# Binding a PadR domain, one replacement at a time

The surface to be covered spans helices, strands and loops, and mixes aromatic rings with charged side chains. It belongs to a transcription regulator PadR N-terminal domain-containing protein from a Planctomycetota bacterium. Every structure and binding outcome here comes from computation, and none from experiment.

Target sequence: MNLQPLVLALLEGGPLYGYLIAQRARKKAGLKWEEGTLYPLLHKMERGGLVRSEWREAPGERRRKYYALTRSGHAALAGARTDWREQVKAVSRILLGGRHADAR

Starting minibinder, 69 residues: SKRKKRRKIIKILFKIIEKLIKEYGLEDDFMDNLNGAIDMAAEDDEEQDEEALKFLIYILKKILKKIFN

The predicted pose of the binder on its target:
Amino acid sequence: MNLQPLVLALLEGGPLYGYLIAQRARKKAGLKWEEGTLYPLLHKMERGGLVRSEWREAPGERRRKYYALTRSGHAALAGARTDWREQVKAVSRILLGGRHADAR
Amino acid sequence: SKRKKRRKIIKILFKIIEKLIKEYGLEDDFMDNLNGAIDMAAEDDEEQDEEALKFLIYILKKILKKIFN
Repeated sequence: MNLQPLVLALLEGGPLYGYLIAQRARKKAGLKWEEGTLYPLLHKMERGGLVRSEWREAPGERRRKYYALTRSGHAALAGARTDWREQVKAVSRILLGGRHADAR
Repeated sequence: SKRKKRRKIIKILFKIIEKLIKEYGLEDDFMDNLNGAIDMAAEDDEEQDEEALKFLIYILKKILKKIFN
């Protein structure tokens, strides 16, 4: 399963550090992501220009690396949403025989 | 208990990994990963403890490979 579009969507509302990204996936959709998969993906997305990161630190708290979407990241998210909508339509025509569309 | 033993191992691994990161100047590569593991273990959740342990072992392997390669 390609996790990149989901990470992009979770970051749409603003910068998050890796633990919060994983926590929100669990809370919103019941998705449990292995951190050994998530963190390498975040690094790959940063190398690809889809996200940028910065360290933030509050007094008395551990440093956290916050990730935010770049302009390219926002564009990739929009494209991923379009692709998903088209895939759902195609699958529904075969699997559901068009009943979903008829039930409008 | 098994969970109590796992939490002891997690604490030991945190200290070892943090020391290696600082000693070899690997903060940019691994401190975020380590902080994520700390956050997972801070939840009072047995499943998160198990995942934190797996992630710490993964981090340690990557650090050792980077130091000795």

The starting design has no reliable predicted placement on the target. Each trial alters the template, meaning the best design so far, and is compared with it.

## Asn33Tyr

What does a tyrosine do at position 33, in the binder's second helix? It is predicted to strengthen binding, and this design becomes the template. The binder now has a defined placement, with Tyr33 against the target's Tyr39, Pro40 and His43. A broad ring probably covers this cluster of rings better than a small amide can.

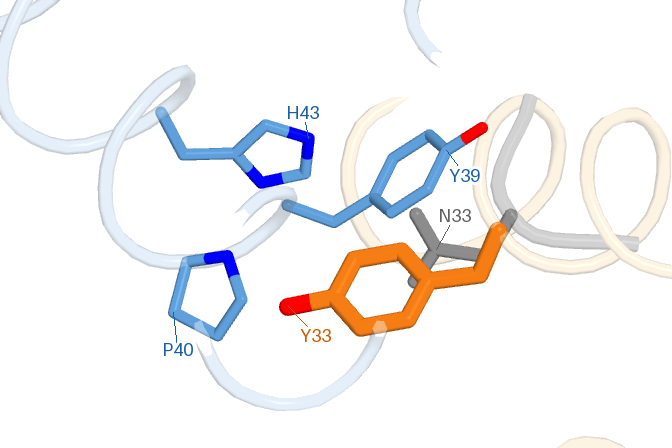
Asn33Tyr beside the target's Tyr39, Pro40 and His43, with the old side chain gray, the new one orange and target residues blue. In every panel, a dashed line is a polar contact in that particular model; the text goes by what most predictions agree on, which may be fewer bonds.

## Asp32Ser/Glu43Ala/Phe55Tyr

What if two acids shrink and a third-helix ring gains a hydroxyl? Computed binding goes down sharply, and the placement becomes uncertain. In the template, Asp32 hydrogen-bonds to the target's His43 and Tyr67, Glu43 hydrogen-bonds to its Tyr19, and Phe55 rests on its Glu35, Gly36 and Tyr39. Any of the three replacements could be responsible.

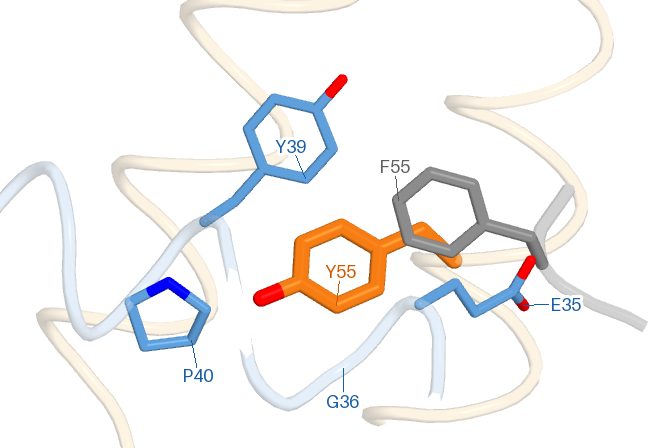
Phe55Tyr with the target's Glu35, Gly36, Tyr39 and Pro40.

## Tyr33Phe/Met40Tyr/Tyr58Asn

How does redistributing the aromatic rings work out? It is predicted to weaken binding greatly, leaving no dependable placement. Besides altering the ring at 33, it changes Met40, which lies against the target's Tyr19 and Glu35, and Tyr58, which hydrogen-bonds to the backbone of the target's Gly36. Their separate effects are unknown.

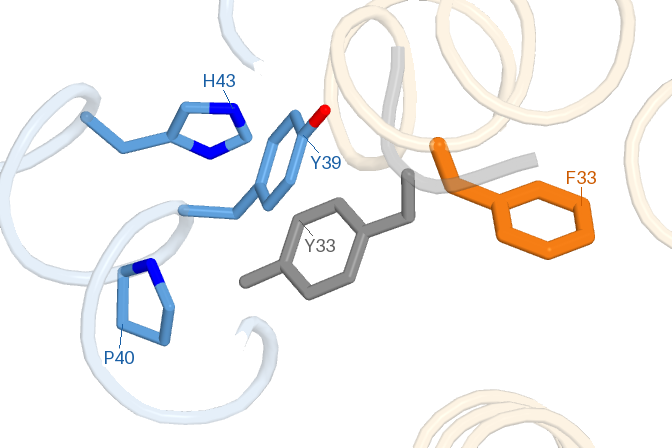
Tyr33Phe, overlaid on the template's pose, near the target's Tyr39, Pro40 and His43.

## Glu43Leu/Glu47His/Phe55Trp

Suppose two glutamates go and the ring at 55 grows? Computed binding falls a long way, with no clear docking position. Leucine cannot make Glu43's hydrogen bond to the target's Tyr19, and histidine cannot reproduce Glu47's salt bridge to the target's Lys32. Tryptophan may also crowd the spot Phe55 occupies.

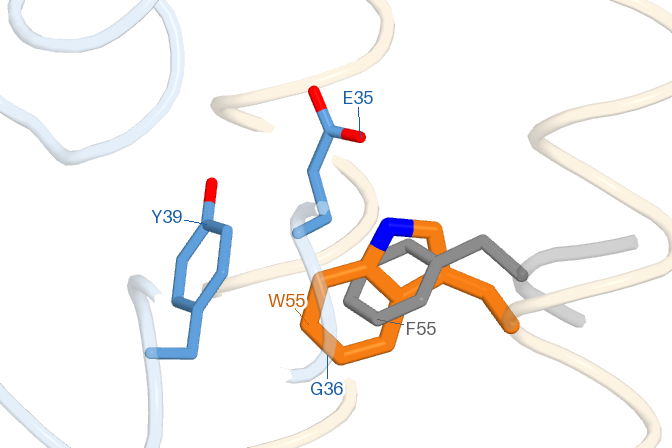
Phe55Trp, overlaid on the template's pose, near the target's Glu35, Gly36 and Tyr39.

## Glu27Tyr/Asn35Ile/Asp39Trp

What comes of making three second-helix positions more hydrophobic? This is predicted to weaken binding severely, and the binder's position is unresolved. Glu27 only grazes the target's Trp55, but Asn35 hydrogen-bonds to the target's Arg62 and Arg63 backbone, while Asp39 forms salt bridges with its Arg62 and Arg64. Hydrophobic side chains are probably poor partners for this arginine-rich loop.

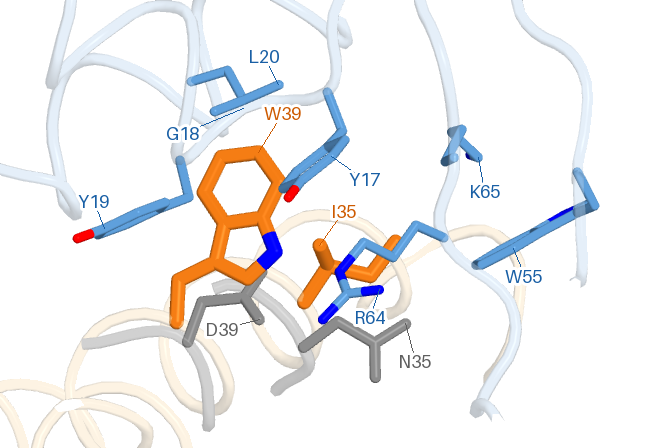
Asp39Trp/Asn35Ile, overlaid on the template's pose, near target residues including Tyr19, Trp55 and Arg64.

## Gly36Ser/Ile38Lys/Gln48Thr

And a serine, a lysine and a threonine at three light contacts? Computed binding goes down steeply, without a trustworthy placement. The binder's Gly36 and Gln48 just brush the target's Tyr19, and Ile38 leans on the target's Arg62. Lysine may repel that arginine, or serine may lack room, but the trial cannot tell us which.

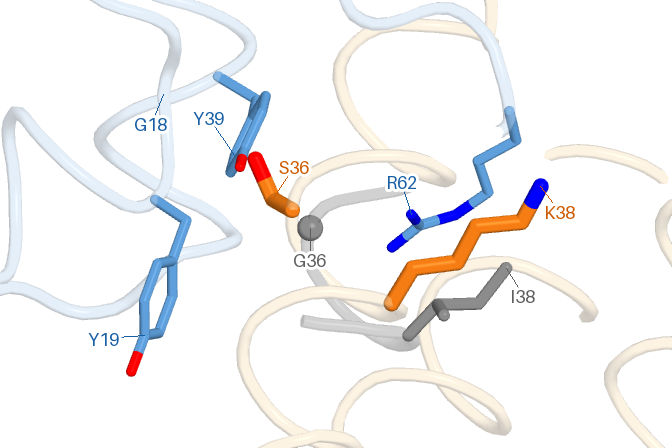
Gly36Ser/Ile38Lys, overlaid on the template's pose, near the target's Tyr19, Tyr39 and Arg62.

## Asp39Gln

What happens when a neutral amide stands in for Asp39? This one replacement is predicted to weaken binding drastically, and the placement dissolves. Glutamine can hydrogen-bond, but cannot form aspartate's salt bridges with the target's Arg62 and Arg64. The charge probably matters, although the added length could too.

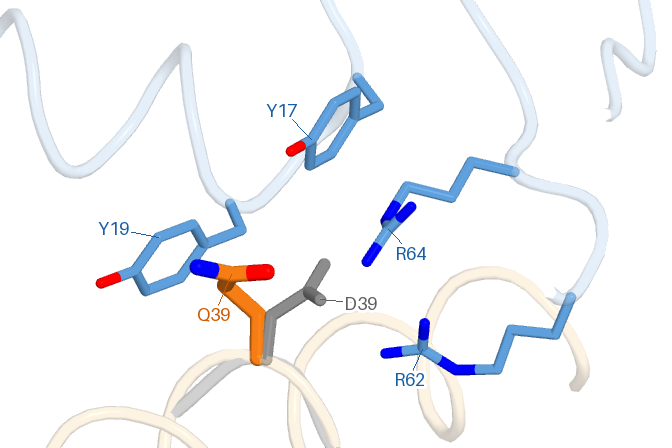
Asp39Gln, overlaid on the template's pose, near the target's Tyr17, Tyr19, Arg62 and Arg64.

## Tyr58Phe

What is the effect of removing the hydroxyl at 58, in the third helix? Computed binding goes up greatly, giving a new template. The hydrogen bond to the target's Gly36 backbone disappears, but the ring stays on Gly36 and also reaches the target's Pro40. Elsewhere, the binder's Lys54 gains a salt bridge to the target's Glu34. The plain ring may settle more comfortably, so a modelled hydrogen bond is not always worth keeping.

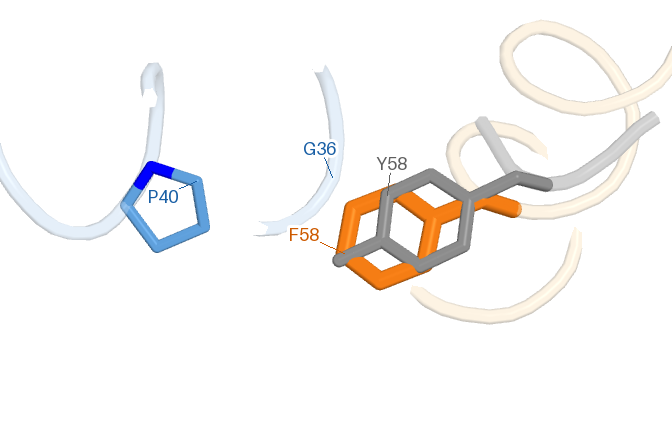
Tyr58Phe with the target's Gly36 and Pro40.

## Tyr33His

How does a smaller, more polar ring fare at 33? It is predicted to weaken binding substantially. Histidine still meets the target's Tyr39 and His43 but no longer its Pro40, suggesting that tyrosine's fuller coverage counts.

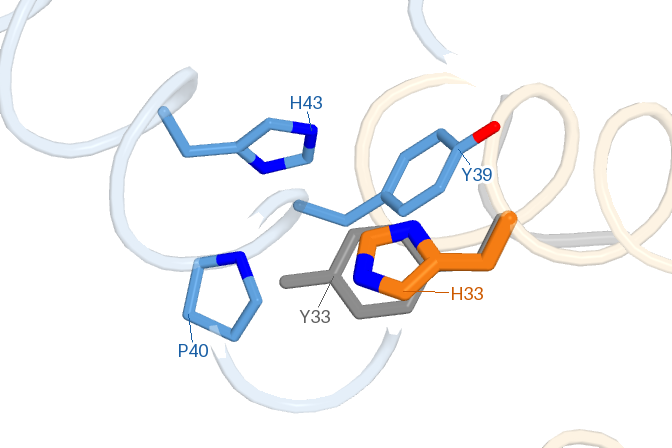
Tyr33His with the target's Tyr39, Pro40 and His43.

## Phe14Ile/Asn35Asp/Glu43Gln

What follows from moving a negative charge from 43 to 35, alongside a first-helix replacement? Computed binding goes up, and all three carry forward into the template. Asp35 forms salt bridges with the target's Arg62 and Arg63, where asparagine offered hydrogen bonds. Gln43 stays against the target's Tyr19 but loses its hydrogen bond, while the binder's Gln48 gains one there. The binder's Met31 also reaches the target's Arg63. Neither residue at 14 makes lasting target contact. The salt bridges are a plausible cause, but no replacement is isolated.

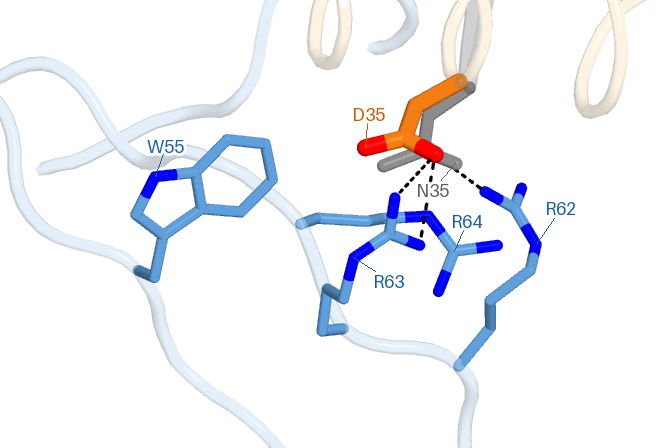
Asn35Asp with the target's Trp55, Arg62, Arg63 and Arg64.

## Tyr33Thr

Where does a short, branched side chain at 33 lead? Computed binding drops markedly. Threonine touches the target's Tyr39 but misses Pro40 and His43. Salt bridges from the binder's Asp35 to Arg63 and from its Lys54 to Glu34 also vanish, so the ring may help position the wider interface.

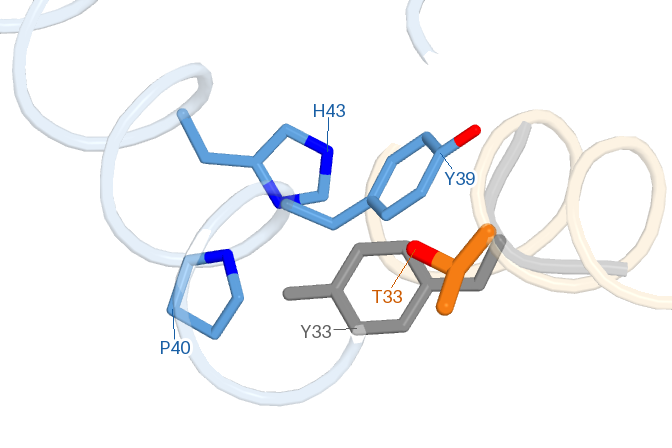
Tyr33Thr with the target's Tyr39, Pro40 and His43.

## Asp29Glu/Asp35Asn/Lys54Arg

What about three conservative swaps? They are predicted to weaken binding. Position 29 still only skims the target's His43, and Arg54 keeps the salt bridge to the target's Glu34. Asn35, however, trades the salt bridges with the target's Arg62 and Arg63 for hydrogen bonds, making it the likeliest cause, though an unproven one.

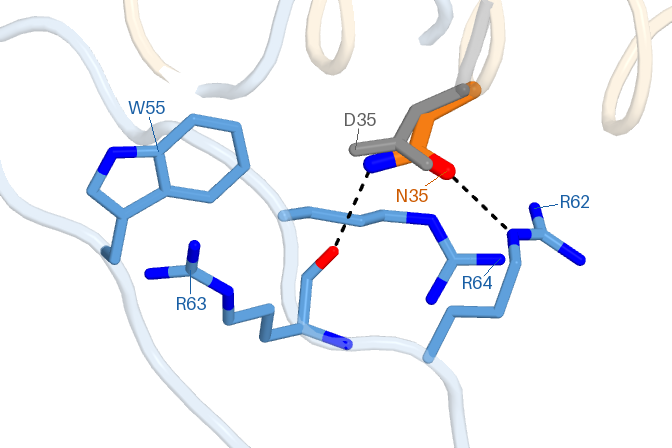
Asp35Asn with the target's Trp55, Arg62, Arg63 and Arg64.

## Phe58Asn

How does a small amide compare with the ring at 58? Computed binding goes down heavily. Phenylalanine lies on the target's Gly36, whereas asparagine holds no lasting contact. Glycine leaves the helix backbone exposed, which probably suits a flat, nonpolar cover.

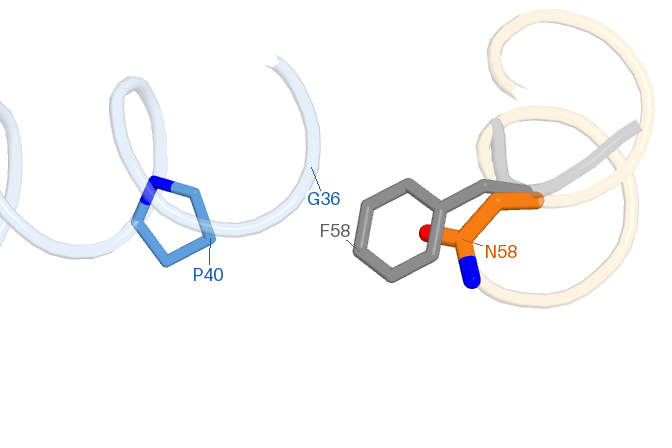
Phe58Asn with the target's Gly36 and Pro40.

## Asp35Glu

What difference does one extra methylene make at 35? It is predicted to weaken binding. Glutamate keeps the salt bridge to the target's Arg62 and touches its Trp55, but loses Arg63, as does the binder's Met31. Since the charge is unchanged, reach seems to matter too.

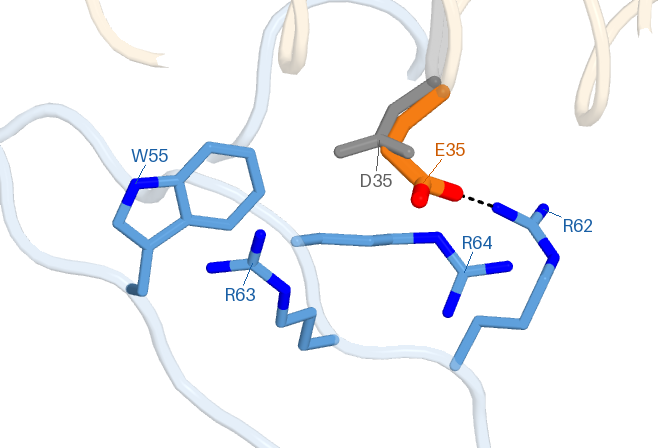
Asp35Glu with the target's Trp55, Arg62, Arg63 and Arg64.

## Asp35Glu/Ile38Thr/Glu47Arg

And that glutamate together with a threonine at 38 and a charge reversal at 47? Computed binding goes down much further. Glu35 now sits by the target's His43, with no arginine salt bridges. Thr38 loses isoleucine's contact with the target's Arg62, and Arg47 loses glutamate's salt bridges to the target's Arg26 and Lys32. Repulsion there may help displace the binder.

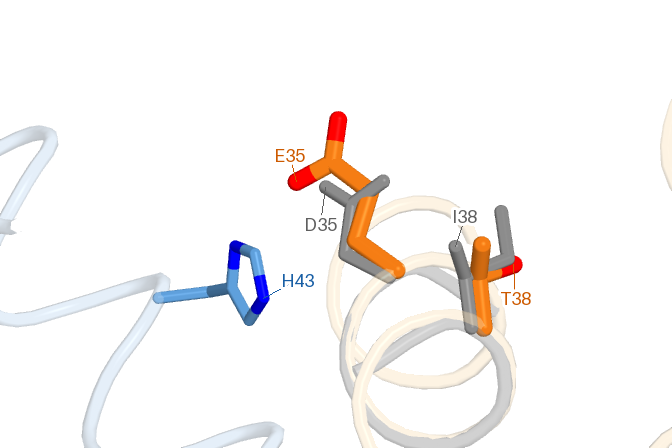
Asp35Glu/Ile38Thr, with the old binder overlaid on the new pose, near the target's His43.

## Tyr33His

What does histidine at 33 do in the present template? It is again predicted to weaken binding, though less severely than before. It keeps the target's Tyr39 and His43 and misses Pro40, while the binder's Met31 slips off the target's Arg63. The contacts do not clearly explain the milder loss.

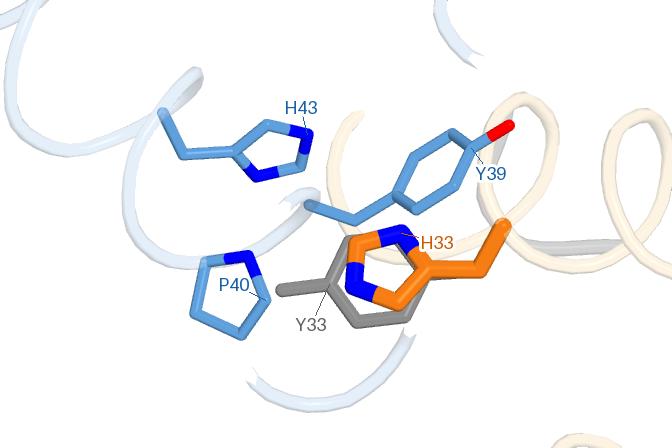
Tyr33His with the target's Tyr39, Pro40 and His43.

## What this target wants

The best design carries Phe14Ile/Asn33Tyr/Asn35Asp/Glu43Gln/Tyr58Phe. Its interface is modelled with confidence, and its computed binding is far above that of the start.

Final sequence: SKRKKRRKIIKILIKIIEKLIKEYGLEDDFMDYLDGAIDMAAQDDEEQDEEALKFLIFILKKILKKIFN

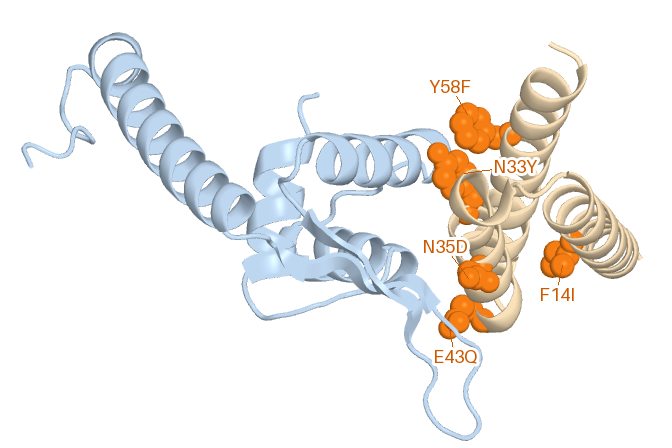
The final complex, with the target pale blue, the binder pale orange and side chains that differ from the start as orange spheres.

The predictions favor a binder whose second and third helices combine rings with acids. Position 33 does best with tyrosine across the target's Tyr39, Pro40 and His43, and position 58 with phenylalanine over the target's Gly36. Short acids at 35 and 39 suit the target's Arg62, Arg63 and Arg64.

Other modelled contacts look worth keeping, though none is tested alone. The binder's Asp32 hydrogen-bonds to the target's His43 and Tyr67, and its Phe55 covers the target's Glu35, Gly36 and Tyr39. Its Met40, Gln43 and Gln48 surround the target's Tyr19, its Glu47 pairs with the target's Arg26 and Lys32, and its Lys54 with the target's Glu34.

The predictions argue against smaller residues at 33, polar groups at 58, a longer acid at 35 and a neutral amide at 39. More tentatively, they discourage positive charges facing the target's arginines and lysines.